Q: The target is a DUF503 domain-containing protein, with this sequence: MLVALERFDLRIPGCGSLKEKRHVVKTLTAAIRQKFNVSVAEVDHHDLWQRTTLGVSVVATDGYHAKRVLHEVEKLVDRWGEVEIIEAELSIHSPDD

The starting minibinder is: MSERFEEFARALKGMTPEDRVQFVRRLEANALGLEREMAEKGILATEKGRRDMEFIWDLVREVRAEARRLNREDAEAAAQ

This is the structural model for those sequences.
Amino acid sequence: MLVALERFDLRIPGCGSLKEKRHVVKTLTAAIRQKFNVSVAEVDHHDLWQRTTLGVSVVATDGYHAKRVLHEVEKLVDRWGEVEIIEAELSIHSPDD
Amino acid sequence: MSERFEEFARALKGMTPEDRVQFVRRLEANALGLEREMAEKGILATEKGRRDMEFIWDLVREVRAEARRLNREDAEAAAQ
């Protein structure tokens, strides 16, 4: 059993206001929570209209399960037409390191 | 200091106070759901299963404690 944390650095290329950005982020994070048993929040770039960083965490039976879930999250984000993935960074935290 | 806690601490620092509360609540719910599943499968009867679950709860408690600490700091800063 382990915990994984992935950071998604995202661009929001069509966004023209902070209010519009917050709506995009709120909608995307809600969709992630609805589809997956993960924790998600914005962790950087709160004041930028066209940038956000999301932190996503999963508690899983093993590394393959965690990576599978996070890969499905990546696919959802990649298909989300309002955002573009700049970078994704995964860290895995297990008792067996 | 453990690298795993540092990554969580950095993520928490970047969250709003409201998001920290929501993030921790969901992390706790996910840990509880996993614990229930492992108990039903008999995995928590094993020494490894118990140690792994203790590791999960130790990390979750550290994340919760740090989230609460950061929220107190932000509240104190806003009062000044």

A: Every structure and binding outcome here is a computational prediction, and none is an experimental measurement.

Q: What does M38Q, in binder helix 2, do in the first round?

A: M38Q is predicted to strengthen binding and becomes the running best. Methionine lies against target M1 and T61, while glutamine keeps only M1, and binder N30 loses touch with target V59. These lost contacts don't explain the gain.

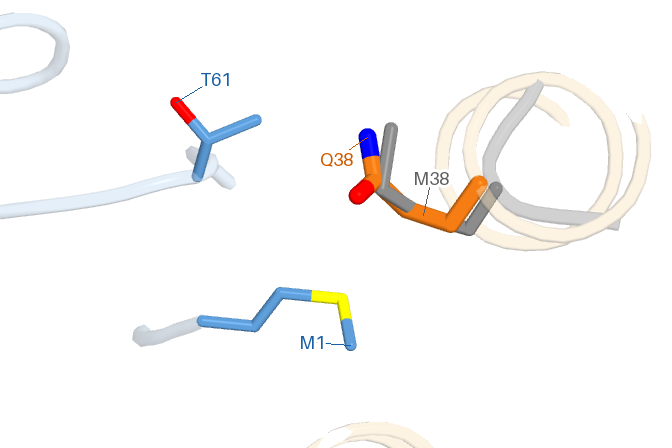
M38Q beside target M1 and T61, with the old side chain gray, the new one orange and target residues blue. Dashes in these pictures mark polar contacts in a single prediction; the text goes by what most predictions agree on, which may be fewer bonds.

Q: What about A11L in helix 1 with K48R in helix 3?

A: Predicted affinity is lower, so both are dropped. Alanine only grazes target L5, R7 and V43, whereas leucine presses against them. Either side chain at binder position 48 scarcely reaches target D96. Leucine may crowd its site, but the pairing leaves the cause open.

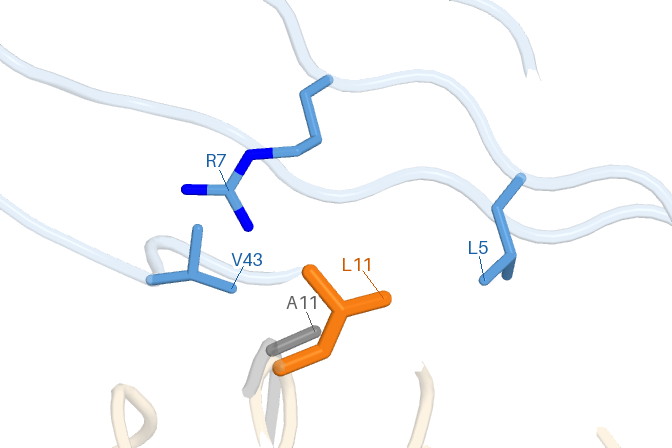
A11L beside target L5, R7 and V43.

Q: And R4K, in the binder's N-terminal loop?

A: Predicted binding is about the same, so R4 stays. Lysine keeps the hydrogen bonds to target H93 and S94 but gives up the salt bridge to target D97, which suggests that bridge adds little.

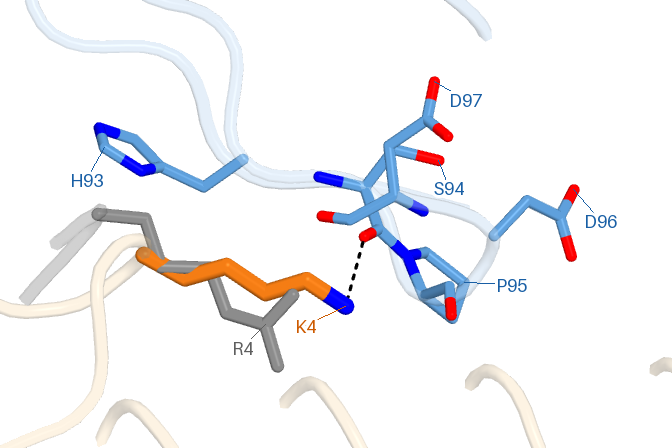
R4K with target residues H93 through D97.

Q: How does L34V in helix 2 fare?

A: The calculation has no real preference, and L34 remains. The smaller valine loses target A60 but still covers M1 and V59, perhaps the contacts that matter here.

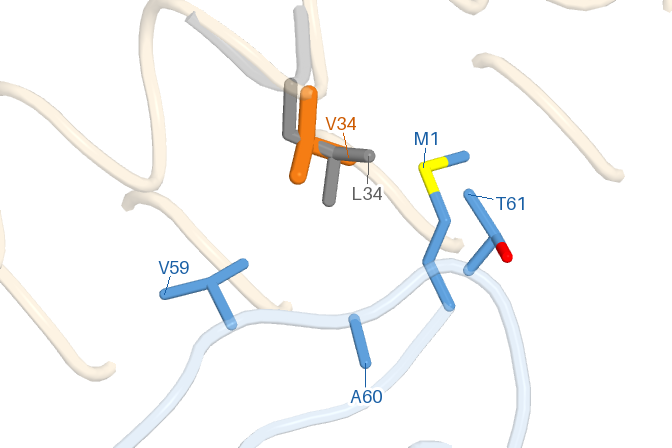
L34V near target M1, V59, A60 and T61.

Q: What happens with N30Q, in the same helix?

A: The modelled interface improves, and N30Q joins the running best. Asparagine touches target N37 and hydrogen bonds to its backbone. Glutamine, one methylene longer, trades that bond for bonds to target S39 and the backbone of S57 and V59, while resting against N37, V38 and V59. The extra reach probably lets its amide meet polar groups on the target's strands.

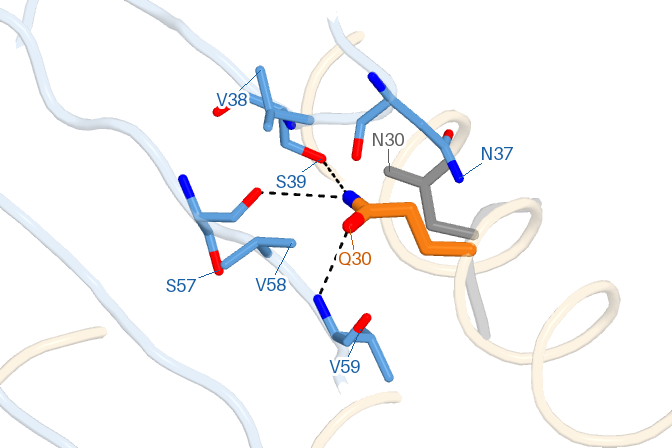
N30Q among target N37, V38, S39, S57, V58 and V59.

Q: What does G14A in helix 1 do?

A: Predicted affinity hardly moves, so G14 stays. The backbone hydrogen bond to target H46 persists, and the added methyl meets target V43 without evident benefit.

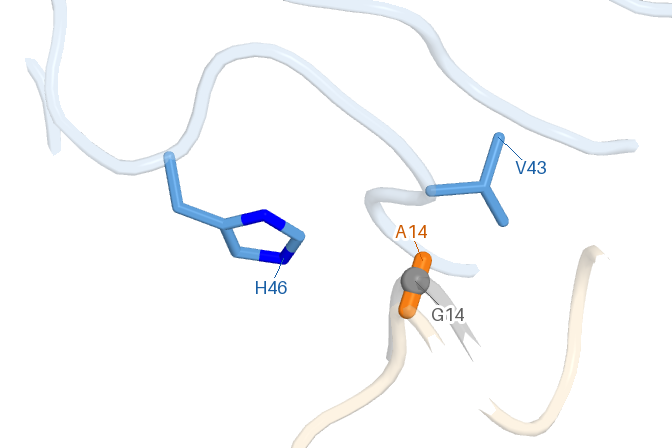
G14A beside target V43 and H46.

Q: The next round pairs V21T in helix 2 with V63S in helix 3. What follows?

A: Together they are predicted to stabilize the complex, and both carry forward. Neither position has a lasting contact with the target before or after, so contacts offer no explanation. Both swaps introduce a hydroxyl and might alter how the binder's helices settle, but neither can be credited alone.

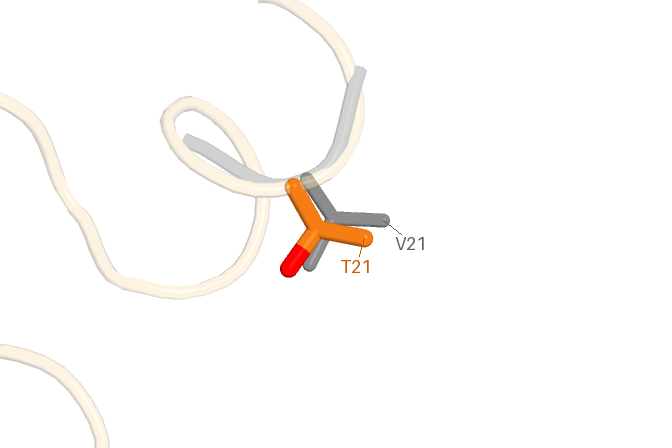
V21T, with no target residue near enough to show.

Q: How about E7D with A11L, both in helix 1?

A: The pair is disfavored by the calculation and discarded. Aspartate keeps glutamate's contact with target H93 and adds a hydrogen bond to it, while leucine again presses on target L5, R7 and V43. Both rounds containing A11L fare worse, which casts suspicion on leucine, though it is never tried alone.

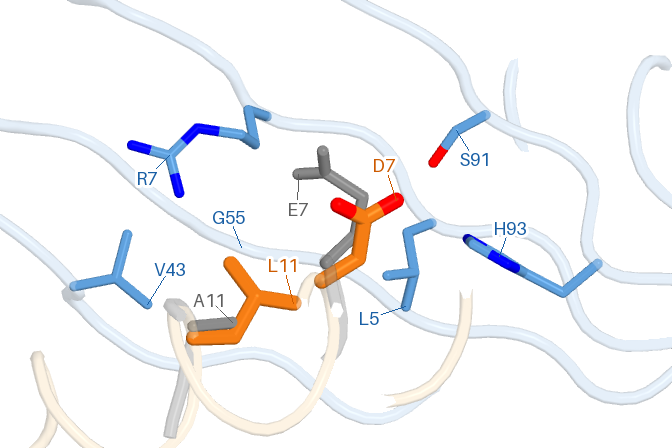
E7D and A11L near target L5, R7, V43 and H93.

Q: And M15Y, in the loop after helix 1?

A: M15Y is predicted to weaken binding greatly, so methionine stays. It nestles against target A41 and V43, whereas the tyrosine variant cannot be placed reliably. A rigid ring may not fit where the flexible chain does, but that is only an inference.

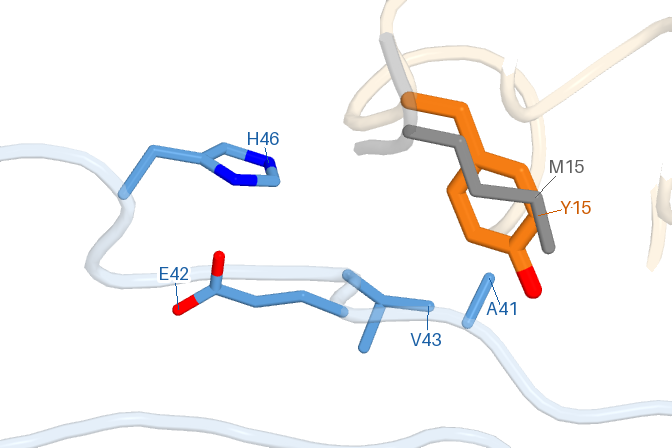
M15Y with target A41, E42, V43 and H46.

Q: What comes of Q22E in helix 2?

A: Modelled binding is essentially unchanged, and Q22 is retained. Glutamine leans on target R33, while glutamate only brushes it. Despite the opposite charges, no salt bridge appears.

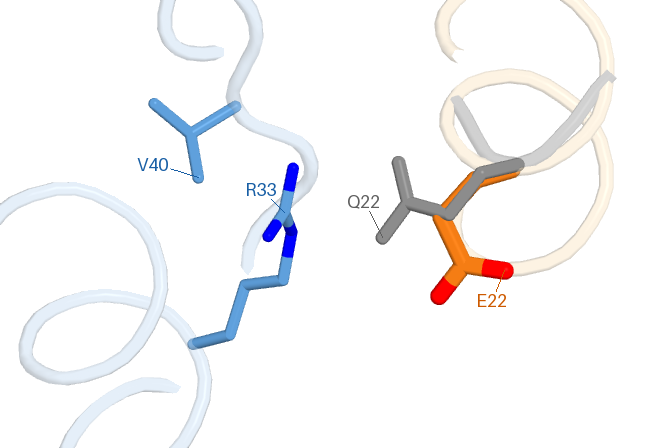
Q22E near target R33 and V40.

Q: What about I56D in helix 3?

A: The modelled interface deteriorates sharply, and the swap is rejected. Isoleucine sits against target M1, L2 and V59, while aspartate holds no stable contact. Binder R51 also loses its salt bridge to target D96. Burying a charge on this nonpolar patch is probably too costly.

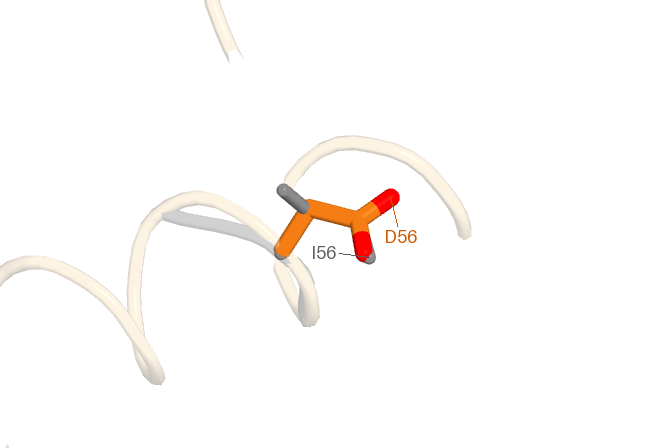
I56D, with the old binder overlaid on the new pose and no target residue near enough to show.

Q: How do M15R in the loop and D19Q in helix 2 do together?

A: Predicted affinity is far lower, so neither is kept. Arginine meets target E42 instead of methionine's A41 and V43. Binder D19 rests on target A41, but glutamine only skims A41 and E42. Losing methionine's nonpolar fit is a plausible cause, consistent with M15Y, though D19Q may contribute.

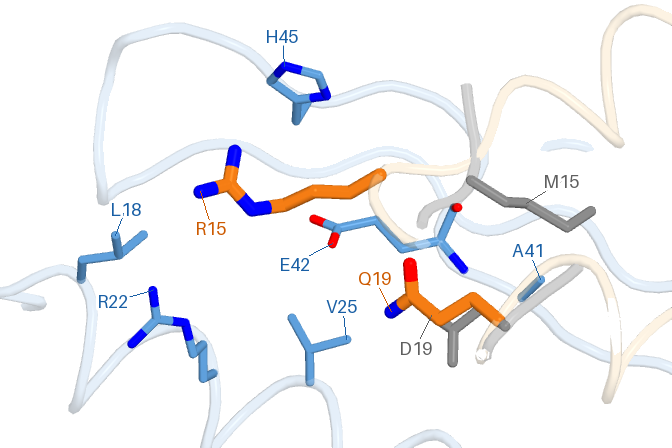
M15R and D19Q, with the old binder overlaid on the new pose, and target L18, R22, V25, A41, E42 and H45.

Q: What is the effect of R10W in helix 1?

A: It is predicted to destabilize the complex, so R10 stays. Arginine sits near the like charge of target R7, while tryptophan removes that pairing and lies against target R7 and V43. That looks helpful, so the contacts don't account for the loss.

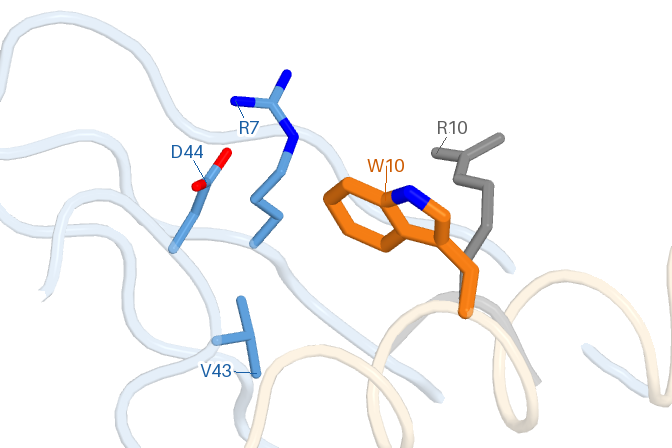
R10W beside target R7, V43 and D44.

Q: And E7Q, in the same helix?

A: Predicted affinity stays level, and the running best keeps E7. Both side chains lie against target H93, suggesting that this contact needs no negative charge.

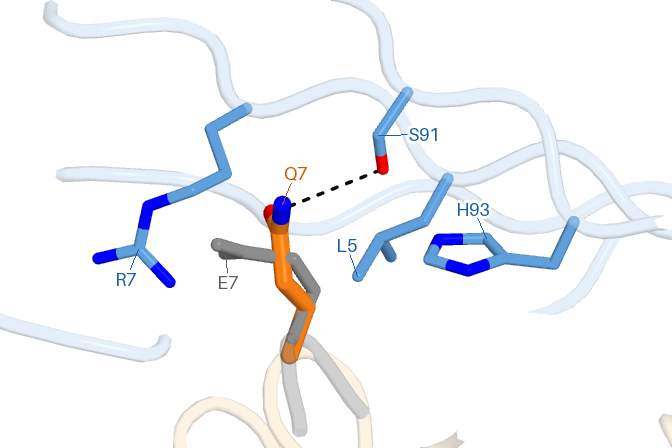
E7Q near target L5, R7, S91 and H93.

Q: What happens with L34Y in helix 2 plus R51L in helix 3?

A: The calculation strongly disfavors the pair, and both are dropped. Tyrosine keeps target M1 and V59, adds A60 and T61, and hydrogen bonds to T61. Leucine at binder position 51 forfeits the salt bridge to target D96 and finds no steady partner. Either the lost bridge or tyrosine's bulk could be responsible.

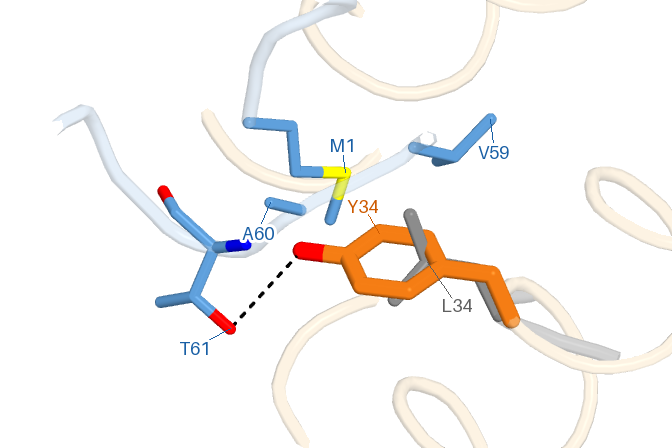
L34Y with target M1, V59, A60 and T61.

Q: How does F55V in helix 3 fare?

A: F55V is predicted to weaken binding severely, so F55 remains. Its ring spans target H93, S94 and P95, while valine reaches only P95. Binder D52 also loses its hydrogen bond to target M1, and binder I56 shifts from target V59 to V3. The ring may therefore help seat the whole helix.

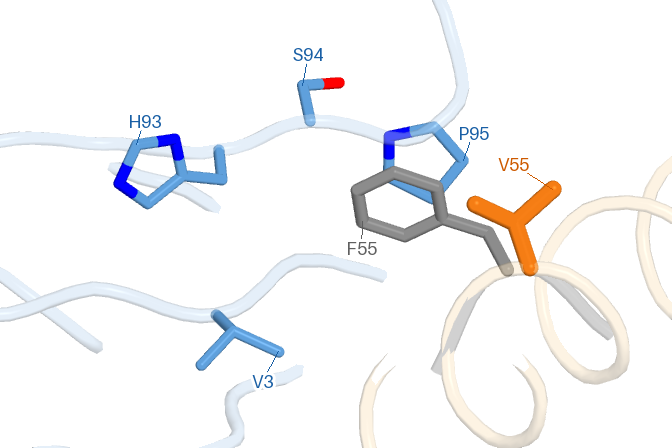
F55V beside target V3, H93, S94 and P95.

Q: Which design is best overall?

A: The one carrying V21T, N30Q, M38Q and V63S, which has a confidently modelled interface and far higher predicted affinity than the start: MSERFEEFARALKGMTPEDRTQFVRRLEAQALGLEREQAEKGILATEKGRRDMEFIWDLVRESRAEARRLNREDAEAAAQ

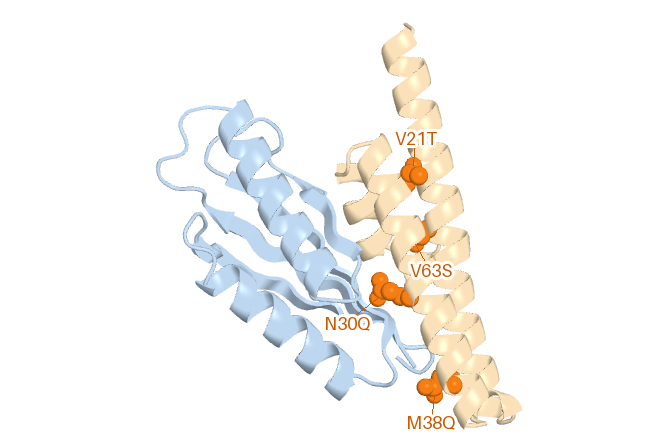
The final complex, with the target pale blue, the binder pale orange and side chains that differ from the start as orange spheres.

Q: What does this target want from a binder?

A: The predictions favor well-fitted nonpolar side chains: flexible binder M15 on target A41 and V43, aromatic binder F55 across target H93 to P95, and binder I56 on target M1, L2 and V59. Binder F8 and F23 also cover the target's strands, though neither is varied.

Among polar contacts, they favor glutamine at binder position 30, long enough to hydrogen bond to target S39 and the backbone of S57 and V59. The salt bridge from binder R51 to target D96 may be worth keeping. Binder Q38 is preferred, as are T21 and S63 together, for unclear reasons, while binder positions 4, 7, 14, 22 and 34 each tolerate a conservative swap.

In the binder, the calculation argues against aspartate at 56, a small side chain at 55, tyrosine at 15 and tryptophan at 10. Less certainly, it also disfavors arginine at 15 and leucine at 11. Extra contacts alone do not ensure higher predicted affinity.